# Fitting an antibody Fv to a charged helical site on a transposase-like protein

This site on a transposase-like protein from Pseudomonadota posed a mixed chemical problem. Its helices presented arginines, lysines and a glutamate among bulky tryptophans, and an adjoining loop exposed backbone groups for hydrogen bonding. A binder had to accommodate charge, aromatic surface and backbone geometry together.

Target sequence: MSKTTKKFSPEVRDRAIRMVLDHEAEHPSRWAAVSSIAAKIGYSRATLHEWVKKTEVAEPAMAA

Starting Fv: VH: QVQLQQPGAELVKPGASVKMSCKASGYTFTDHDITWVKQRPGQGLEWIGDIYPGKSITNYNEKFKSKATLTVDTSSSTAYMQLRSLTSEDSAVYYCARFTISDGPDDYVTYYWGQGTSVTVSS VL: DIVLTQSPVSLAVSLGQRATISCRASESVGDELFDGMYWYQQKPGQAPKLLIYRASNLESGIPARFSGSGSRTDFTLTIHPVEADDVATYYCQQDFFNPLTFGGGTKLEIK

A model of the two together, with the target as the first chain:
């Protein structure tokens, strides 16, 4: 099983989503939290926002 | 109707600074980012950065961190970009645009664009 | 930074025919959930106009003869049938990683 396969890391995405959700209360809005965190992780604000939105649509009770 | 109004042109001298405006109307200014984009003739488009007006949260392209400063005046619904230490490389059209993304389950993204400010740096 | 390479740099297409514009990213600009690839039309003296968002979604008010496809590193804008109003420069843009980056553009002409 030699490599090459790149990997997609759902762990990186999950960690970024958790960072937004865990720190949301420190910001005036979700978009403000997304904007602050996206700069730290190298993904665009649109990407991080979309990741969070898709997670909440799938599991709304867990996001509360 | 969402509109972003920019002045049409600025003529400036090398070494000076210029501060250009982007006046927003037709929406709640503090709810959406303003994105700034540079376009030189024949050179395509470059992202400068964006600003979230509600807390003045900025994200800059590293290339522009020493050149551009993004600010807002929420009382006038106006975003500003200041360019400093102007050279001929700064001669370009500069656009502001409003990023819009859906918060609901639908999958919707768009930008509303200003018509651009043409900056000419000449002695 | 993600480099977007568009090809061709220019093309001439007869009215009613198909135009195909390619955008290749230096790294994947998407995952299994979506691709952060966008297509714009720009006419002289005008701001860019969004045509396609997230690789394949047609923006509201844009004719269905515009379509986007591809994923990860290889993306395509297709215009079929080409009409006279389509004379413009077309740009791809990724909004997946910071900094946001644009392709160099493709000029479409009618032959």
């Amino acid at each position: 099983m030699s490599k090459t396969t790149k990997k997609f890391s759902p762990e990186v995405r999950d960690r970024a989503i958790r960072m937004v959700l865990d720190h949301e209360a420190e910001h005036p809005s979700r978009w403000a939290a997304v904007s602050s965190i996206a700069a730290k992780i190298g993904y665009s604000r649109a990407t991080l926002h979309e990741w969070v939105k898709k997670t909440e649509v799938a599991e709304p009770a867990m996001a509360a | 109707q969402v509109q972003l109004q920019q002045p049409g042109a600025e003529l400036v001298k090398p070494g000076a600074s210029v501060k250009m405006s982007c006046k927003a109307s037709g929406y709640t200014f503090t709810d959406h980012d303003i994105t700034w984009v540079k376009q030189r003739p024949g050179q395509g488009l470059e992202w400068i950065g964006d600003i979230y007006p509600g807390k003045s949260i900025t994200n800059y392209n590293e290339k522009f961190k020493s050149k551009a400063t993004l600010t807002v005046d929420t009382s006038s619904s106006t975003a500003y970009m200041q360019l400093r230490s102007l050279t001929s490389e700064d001669s370009a059209v500069y656009y502001c645009a409003r990023f819009t993304i859906s918060d609901g389950p639908d999958d919707y993204v768009t930008y509303y664009w200003g018509q651009g400010t043409s900056v000419t740096v000449s002695s | 930074d993600i480099v977007l390479t568009q090809s061709p740099v220019s093309l001439a297409v007869s009215l009613g025919q198909r135009a195909t514009i390619s955008c290749r990213a230096s790294e994947s600009v998407g995952d299994e959930l979506f691709d952060g690839m966008y297509w714009y039309q720009q006419k002289p003296g005008q701001a860019p106009k969004l045509l396609i968002y997230r690789a394949s979604n047609l923006e509201s008010g844009i004719p269905a003869r515009f379509s986007g496809s591809g994923s990860r590193t290889d993306f395509t804008l297709t215009i079929h049938p080409v009409e006279a109003d389509d004379v413009a420069t077309y740009y791809c843009q990724q909004d997946f990683f910071n900094p946001l980056t644009f392709g160099g553009g493709t000029k479409l002409e009618i032959k």

Structures and outcomes alike were computed, with each effect judged by comparing predicted interfaces rather than by experiment. Numbering runs sequentially along each chain. Binder residues are marked VH or VL, and unmarked residues belong to the target. Each candidate was built on the baseline, the best design up to that point, and compared with it.

## Around target S44 and R45

The first candidate, VH D50L with VL D95P, was predicted to be very harmful. In the baseline, VH D50 formed a salt bridge with target R45, and VL D95 hydrogen-bonded to S44 and T47. Both changes removed a carboxylate, and proline also restricts the backbone. The altered Fv could not be placed reliably on the target, so the cause stayed unresolved.

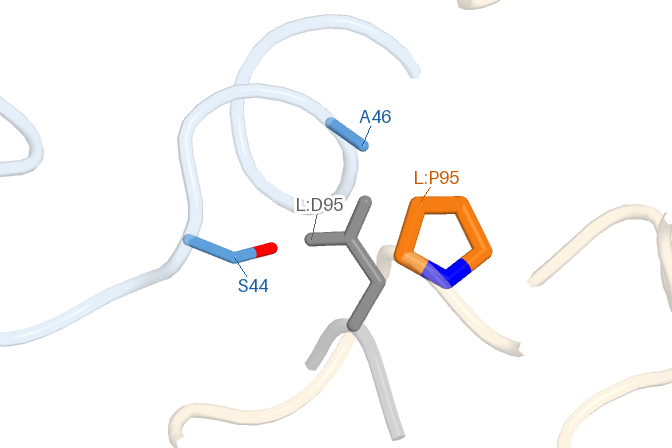
VL D95P beside target S44 and A46, with the old side chain gray, the new one orange and target residues blue. Throughout, dashed lines are the polar contacts of just the one model drawn; the text counts only contacts that most of the models share.

VH D50E/I57D was predicted to be helpful and became the baseline. The longer VH E50 kept the salt bridge to R45, while VH D57 gave up the isoleucine's packing against S35 and only grazed S36. VL F34 also reached K54. Extra negative charge near an arginine may have suited the site, but neither change was tested alone.

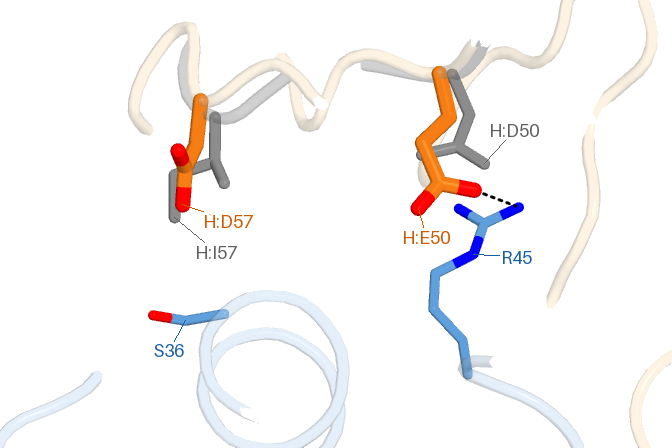
VH D50E/I57D near target S36 and R45, with the old binder laid onto the new pose.

On its own, VL D95N was predicted to be helpful, and it was carried forward. The amide preserved the hydrogen bonds to S44 and T47, and VH Y52 gained contact with S35. Since serine and threonine are neutral, asparagine plausibly offered the same bonding without the cost of stripping water from a charge.

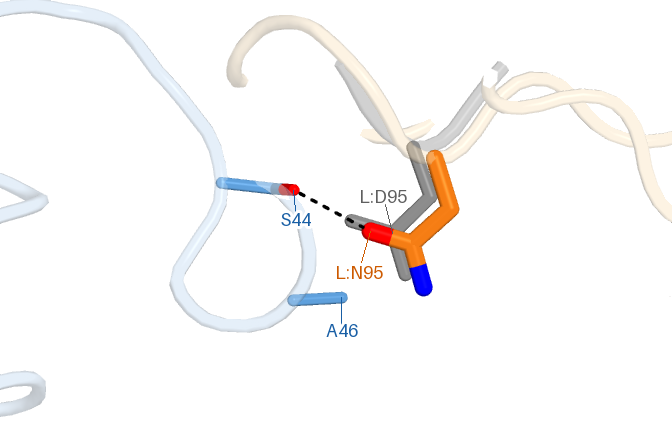
VL D95N beside target S44 and A46.

## The helix bearing target H49 and K53

VH E50P/Y52A/D103Q/G104P was predicted to be harmless but no improvement, so the baseline stood. VH P50 still touched R45 without a salt bridge, VH A52 lost the ring's contacts with W31, A32 and S35, and VH Q103 lost the hydrogen bond to H49. VH P104 made no lasting contact. A new salt bridge from VH D107 to K53 may have offset these losses.

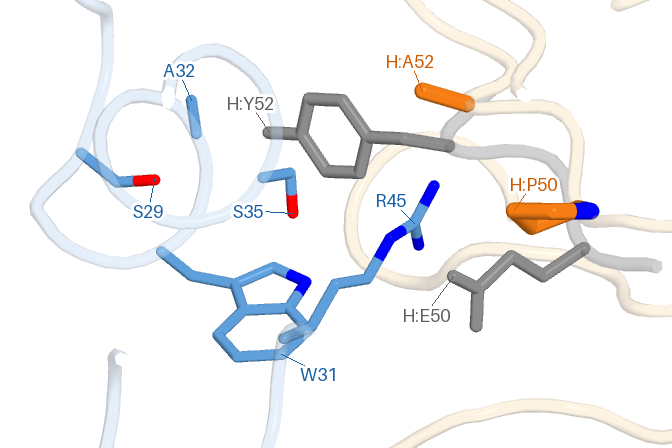
VH E50P/Y52A among target S29, W31, A32, S35 and R45.

Pairing VH D103G with VL F34L was predicted to be harmful. Glycine removed the hydrogen bond to H49, and leucine kept T47, E50 and W51 but no longer reached K54. VH F99 also came away from A46. A more flexible VH loop or poorer VL packing could each have been responsible, and the pair was dropped.

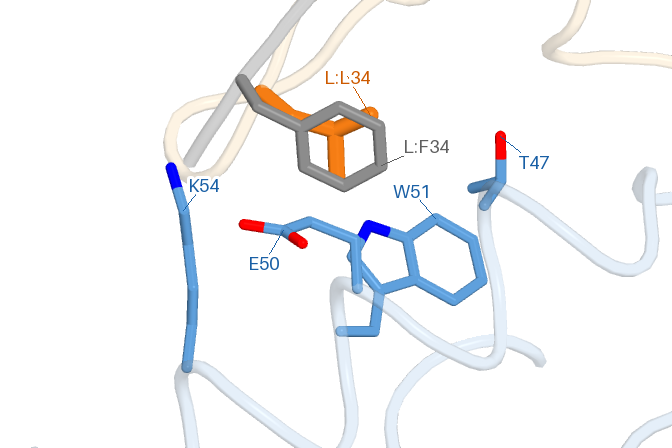
VL F34L against target T47, E50, W51 and K54.

The prediction for VH D103E with VL N95Q was also harmful. Each side chain grew by a methylene and lost a hydrogen bond: VH E103 left H49, and VL Q95 retained only the backbone bonds to S44 and T47. Glutamine may have been too long for this spot, although the VH change could have contributed.

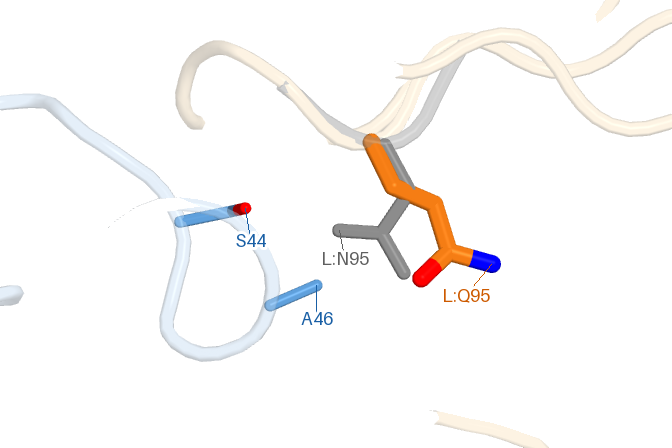
VL N95Q beside target S44 and A46.

## The target R13 and W31 patches

Shortening an acid through VL E32D was predicted to be harmless, with no gain, and was not kept. Aspartate formed the same salt bridge to R13 as glutamate, suggesting that this contact tolerated either length.

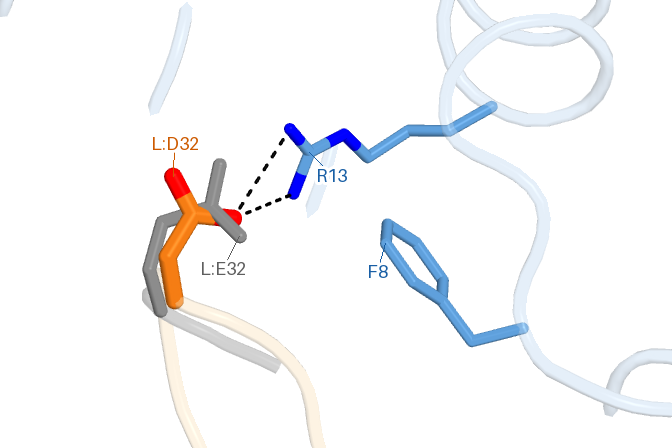
VL E32D near target F8 and R13.

VH D33I/Y52F/D103S with VL F96P was predicted to be severely harmful. The Fv adopted a different pose. VH I33 still lay against W31 but could neither hydrogen-bond to it nor pair with R45, VH F52 met W31 and H49, and VH S103 only brushed K54. VL P96 kept the backbone bond to S44 but lost that to T47. The missing polar contacts may have allowed the shift.

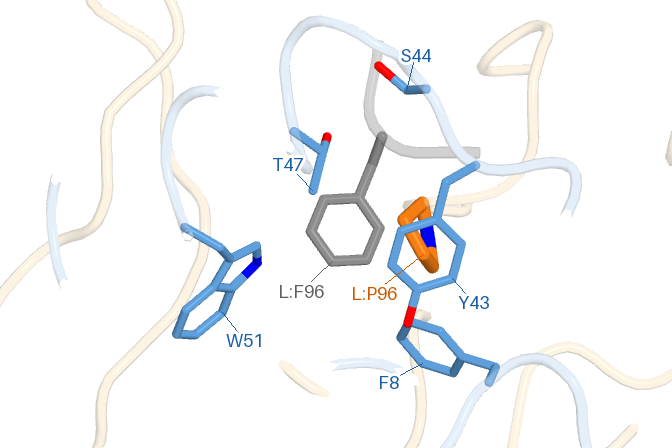
VL F96P among target F8, Y43, S44, T47 and W51.

The candidate carrying VH D33S/F99L was predicted to be harmful. Serine lost the aspartate's salt bridge to R45 and hydrogen bond to W31, while leucine settled against R45 instead of covering W31 and A46. Both changes withdrew contact from the same tryptophan, a likely reason for the decline.

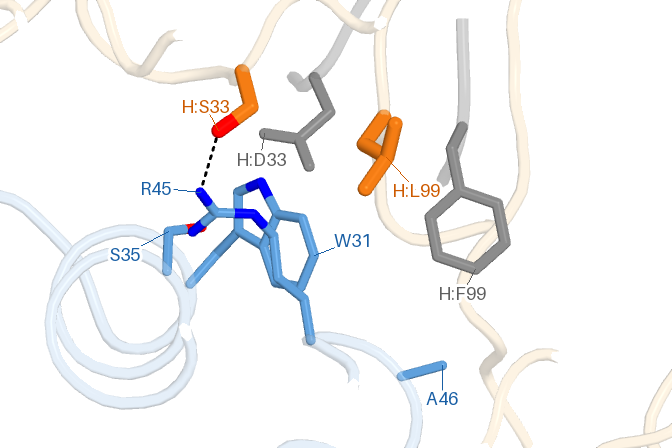
VH D33S/F99L near target W31, S35, R45 and A46.

Combining VH D57E with VL D31E/F34L/F97M was likewise predicted to be harmful. VL E31 stayed against F8 but lost its bonds to R13 and W51, and neighbouring VL E32 also let go of R13. VL L34 lost T47 and K54, VL M97 lost K6, and VH E57 lacked a salt bridge that the aspartate had made to R45. Weaker charge pairing was a plausible cause, though no single change could be blamed.

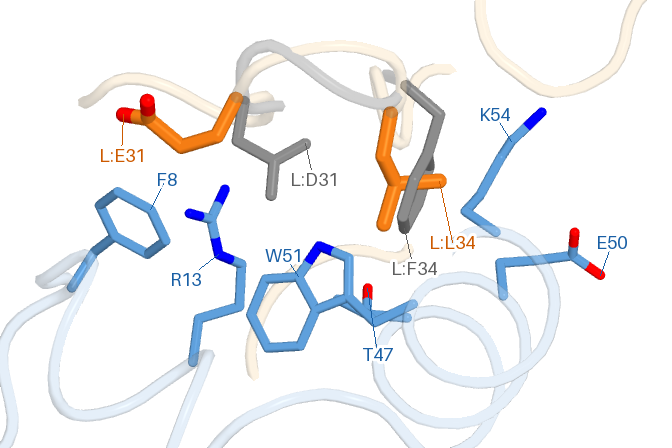
VL D31E/F34L with target F8, R13, T47, E50, W51 and K54.

## Target loops and the E50 face

VH K55E with VL N98S was predicted to be helpful, and both entered the baseline. VH E55 rested against P28, replacing the lysine's hydrogen bond to H27. VL S98 kept the backbone bonds to K6 and G42 while giving up a bond to Y43, and VL D31 and VL L33 took over packing against W51 from VL F34. Either the charge reversal facing a basic target or the smaller loop residue could have helped.

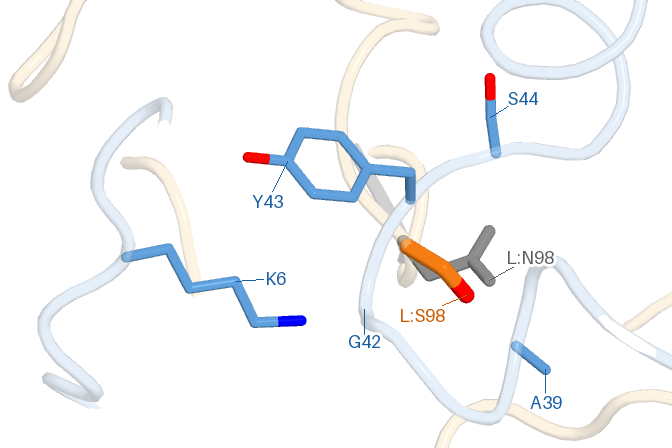
VL N98S beside target K6, A39, G42, Y43 and S44.

VH I51G/D107H came out as harmless in the prediction, leaving the baseline unchanged. Glycine removed only a marginal contact with R45. Histidine stayed against K53, relieving the aspartate's repulsion with target E50 but sacrificing its salt bridge to K53, and those effects may have cancelled.

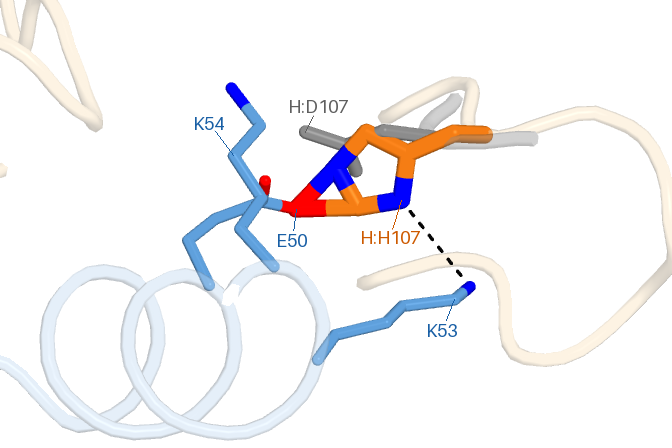
VH D107H near target E50, K53 and K54.

VH D57I/D103N with VL L33M/F34T was predicted to be helpful and was adopted whole. The restored VH I57 lay against S35 and S36 and kept the backbone bond to R45, so an acid was evidently not required there. VH N103 remained peripheral, while adjacent VH S102 gained hydrogen bonds to H49 and K53. VL M33 held on to R13 and W51, and the small VL T34 touched only E50. Gains on the VH side may have outweighed the reduced VL packing.

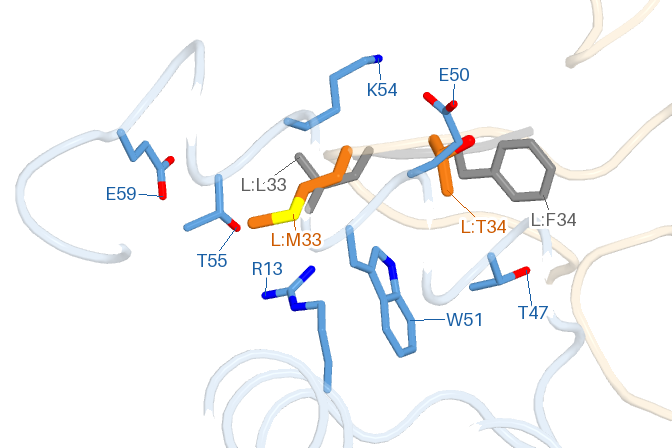
VL L33M/F34T with target R13, T47, E50, W51 and K54.

## The aromatic surfaces at target W31 and Y43

A harmful effect was predicted for VH F99G with VL M33I. Glycine removed the ring that covered W31 and A46, and VH S102 lost its bonds to K53. VL I33 still contacted R13 and W51 but exchanged the backbone bond to K54 for packing. The phenylalanine may have supported the surrounding loop as well as touching the target.

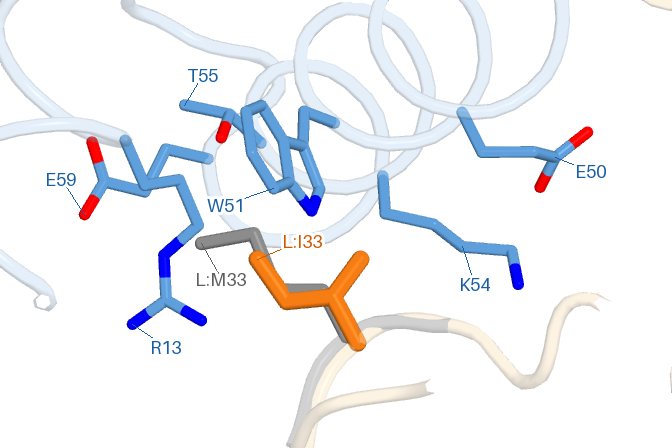
VL M33I near target R13, E50, W51 and K54.

VL F96H/S98P was predicted to be strongly harmful. Histidine kept contact with Y43, S44 and T47 but lost the phenylalanine's reach to F8 and W51. Proline, which has no backbone NH, lost the bonds to K6 and G42 and sat against Y43 and S44. Nonpolar packing and backbone pairing thus suffered together.

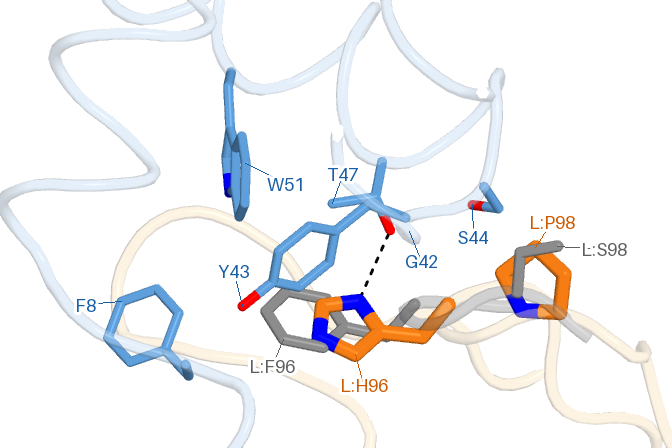
VL F96H/S98P among target F8, G42, Y43, S44, T47 and W51.

With VH I51V/F99Y, the predicted effect was harmless but neutral, and neither change was kept. Valine skimmed R45 just as isoleucine had. Tyrosine touched W31 and A46 more lightly than phenylalanine, and VH I101 lost A46, so an aromatic ring seemed sufficient even with looser packing.

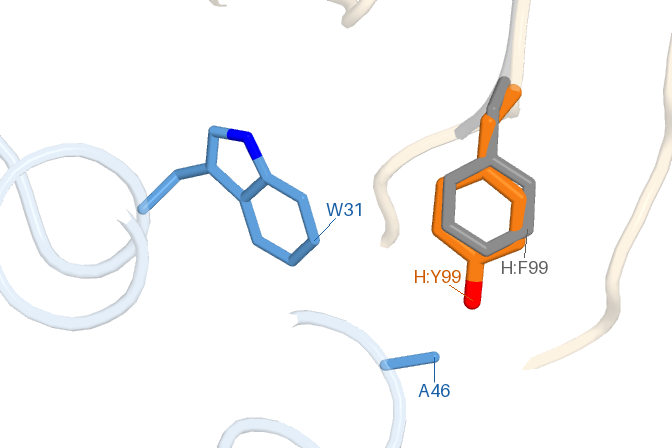
VH F99Y beside target W31 and A46.

VH D33E with VL S98H was predicted to be very harmful. Glutamate retained the bonds to W31 and R45 but lost packing against W31. Histidine kept the G42 bond, lost the one to K6 and lay against Y43 and S44, while VH I57 came away from S35 and R45. Added bulk may have displaced the Fv, but the contacts did not fully explain so large a decline.

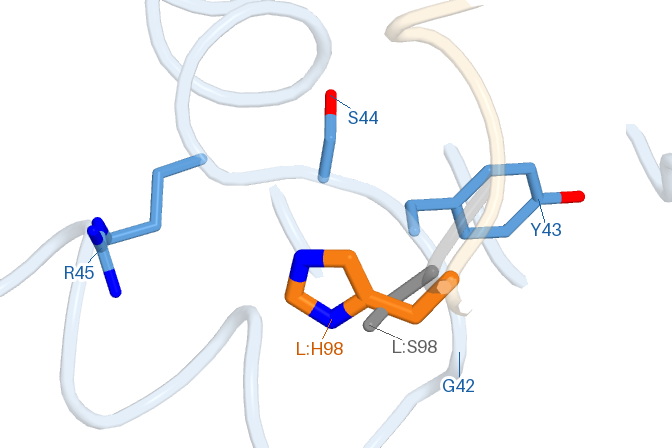
VL S98H beside target G42, Y43, S44 and R45.

## The whole interface

The best design carried VH D50E/K55E/D103N and VL L33M/F34T/D95N/N98S. Its interface was modelled with confidence and predicted to be far better than the starting one.

Final Fv: VH: QVQLQQPGAELVKPGASVKMSCKASGYTFTDHDITWVKQRPGQGLEWIGEIYPGESITNYNEKFKSKATLTVDTSSSTAYMQLRSLTSEDSAVYYCARFTISNGPDDYVTYYWGQGTSVTVSS VL: DIVLTQSPVSLAVSLGQRATISCRASESVGDEMTDGMYWYQQKPGQAPKLLIYRASNLESGIPARFSGSGSRTDFTLTIHPVEADDVATYYCQQNFFSPLTFGGGTKLEIK

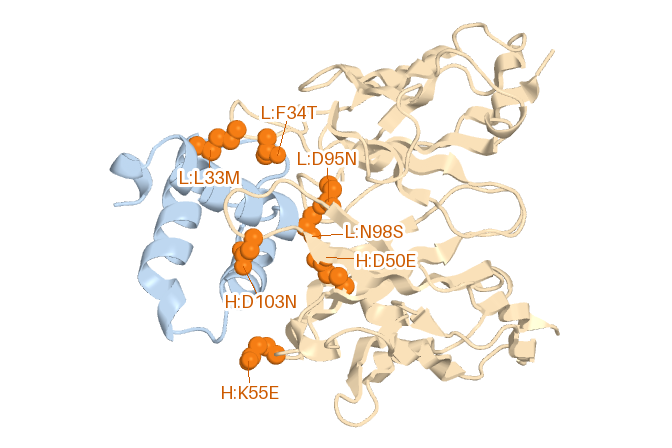
The final complex, with the target pale blue, the binder pale orange and side chains that differ from the start as orange spheres.

At target W31 and R45, the predictions favored a short acid at VH 33 and an aromatic ring at VH 99. Every candidate lacking either fared worse, although all carried other changes too. VH E50 and VH Y52 added contacts here but could be replaced in one combination without a net cost.

Along target G42 to T47, they favored a short neutral amide at VL 95, the only improvement isolated by a single change, together with phenylalanine at VL 96 and a small residue able to make backbone bonds at VL 98. Proline at any of these positions, or histidine at the latter two, appeared only in candidates predicted to be very harmful.

Around target R13 and W51, the favored arrangement was aspartate at VL 31, either acid at VL 32 and a flexible nonpolar side chain at VL 33. VL 34 did not need a ring, since threonine served in the best design, though both candidates with leucine there declined. Overall, the predictions favored acids placed against the arginines and aromatic cover for the tryptophans, while avoiding added bulk or rigidity where the binder paired with the target's backbone.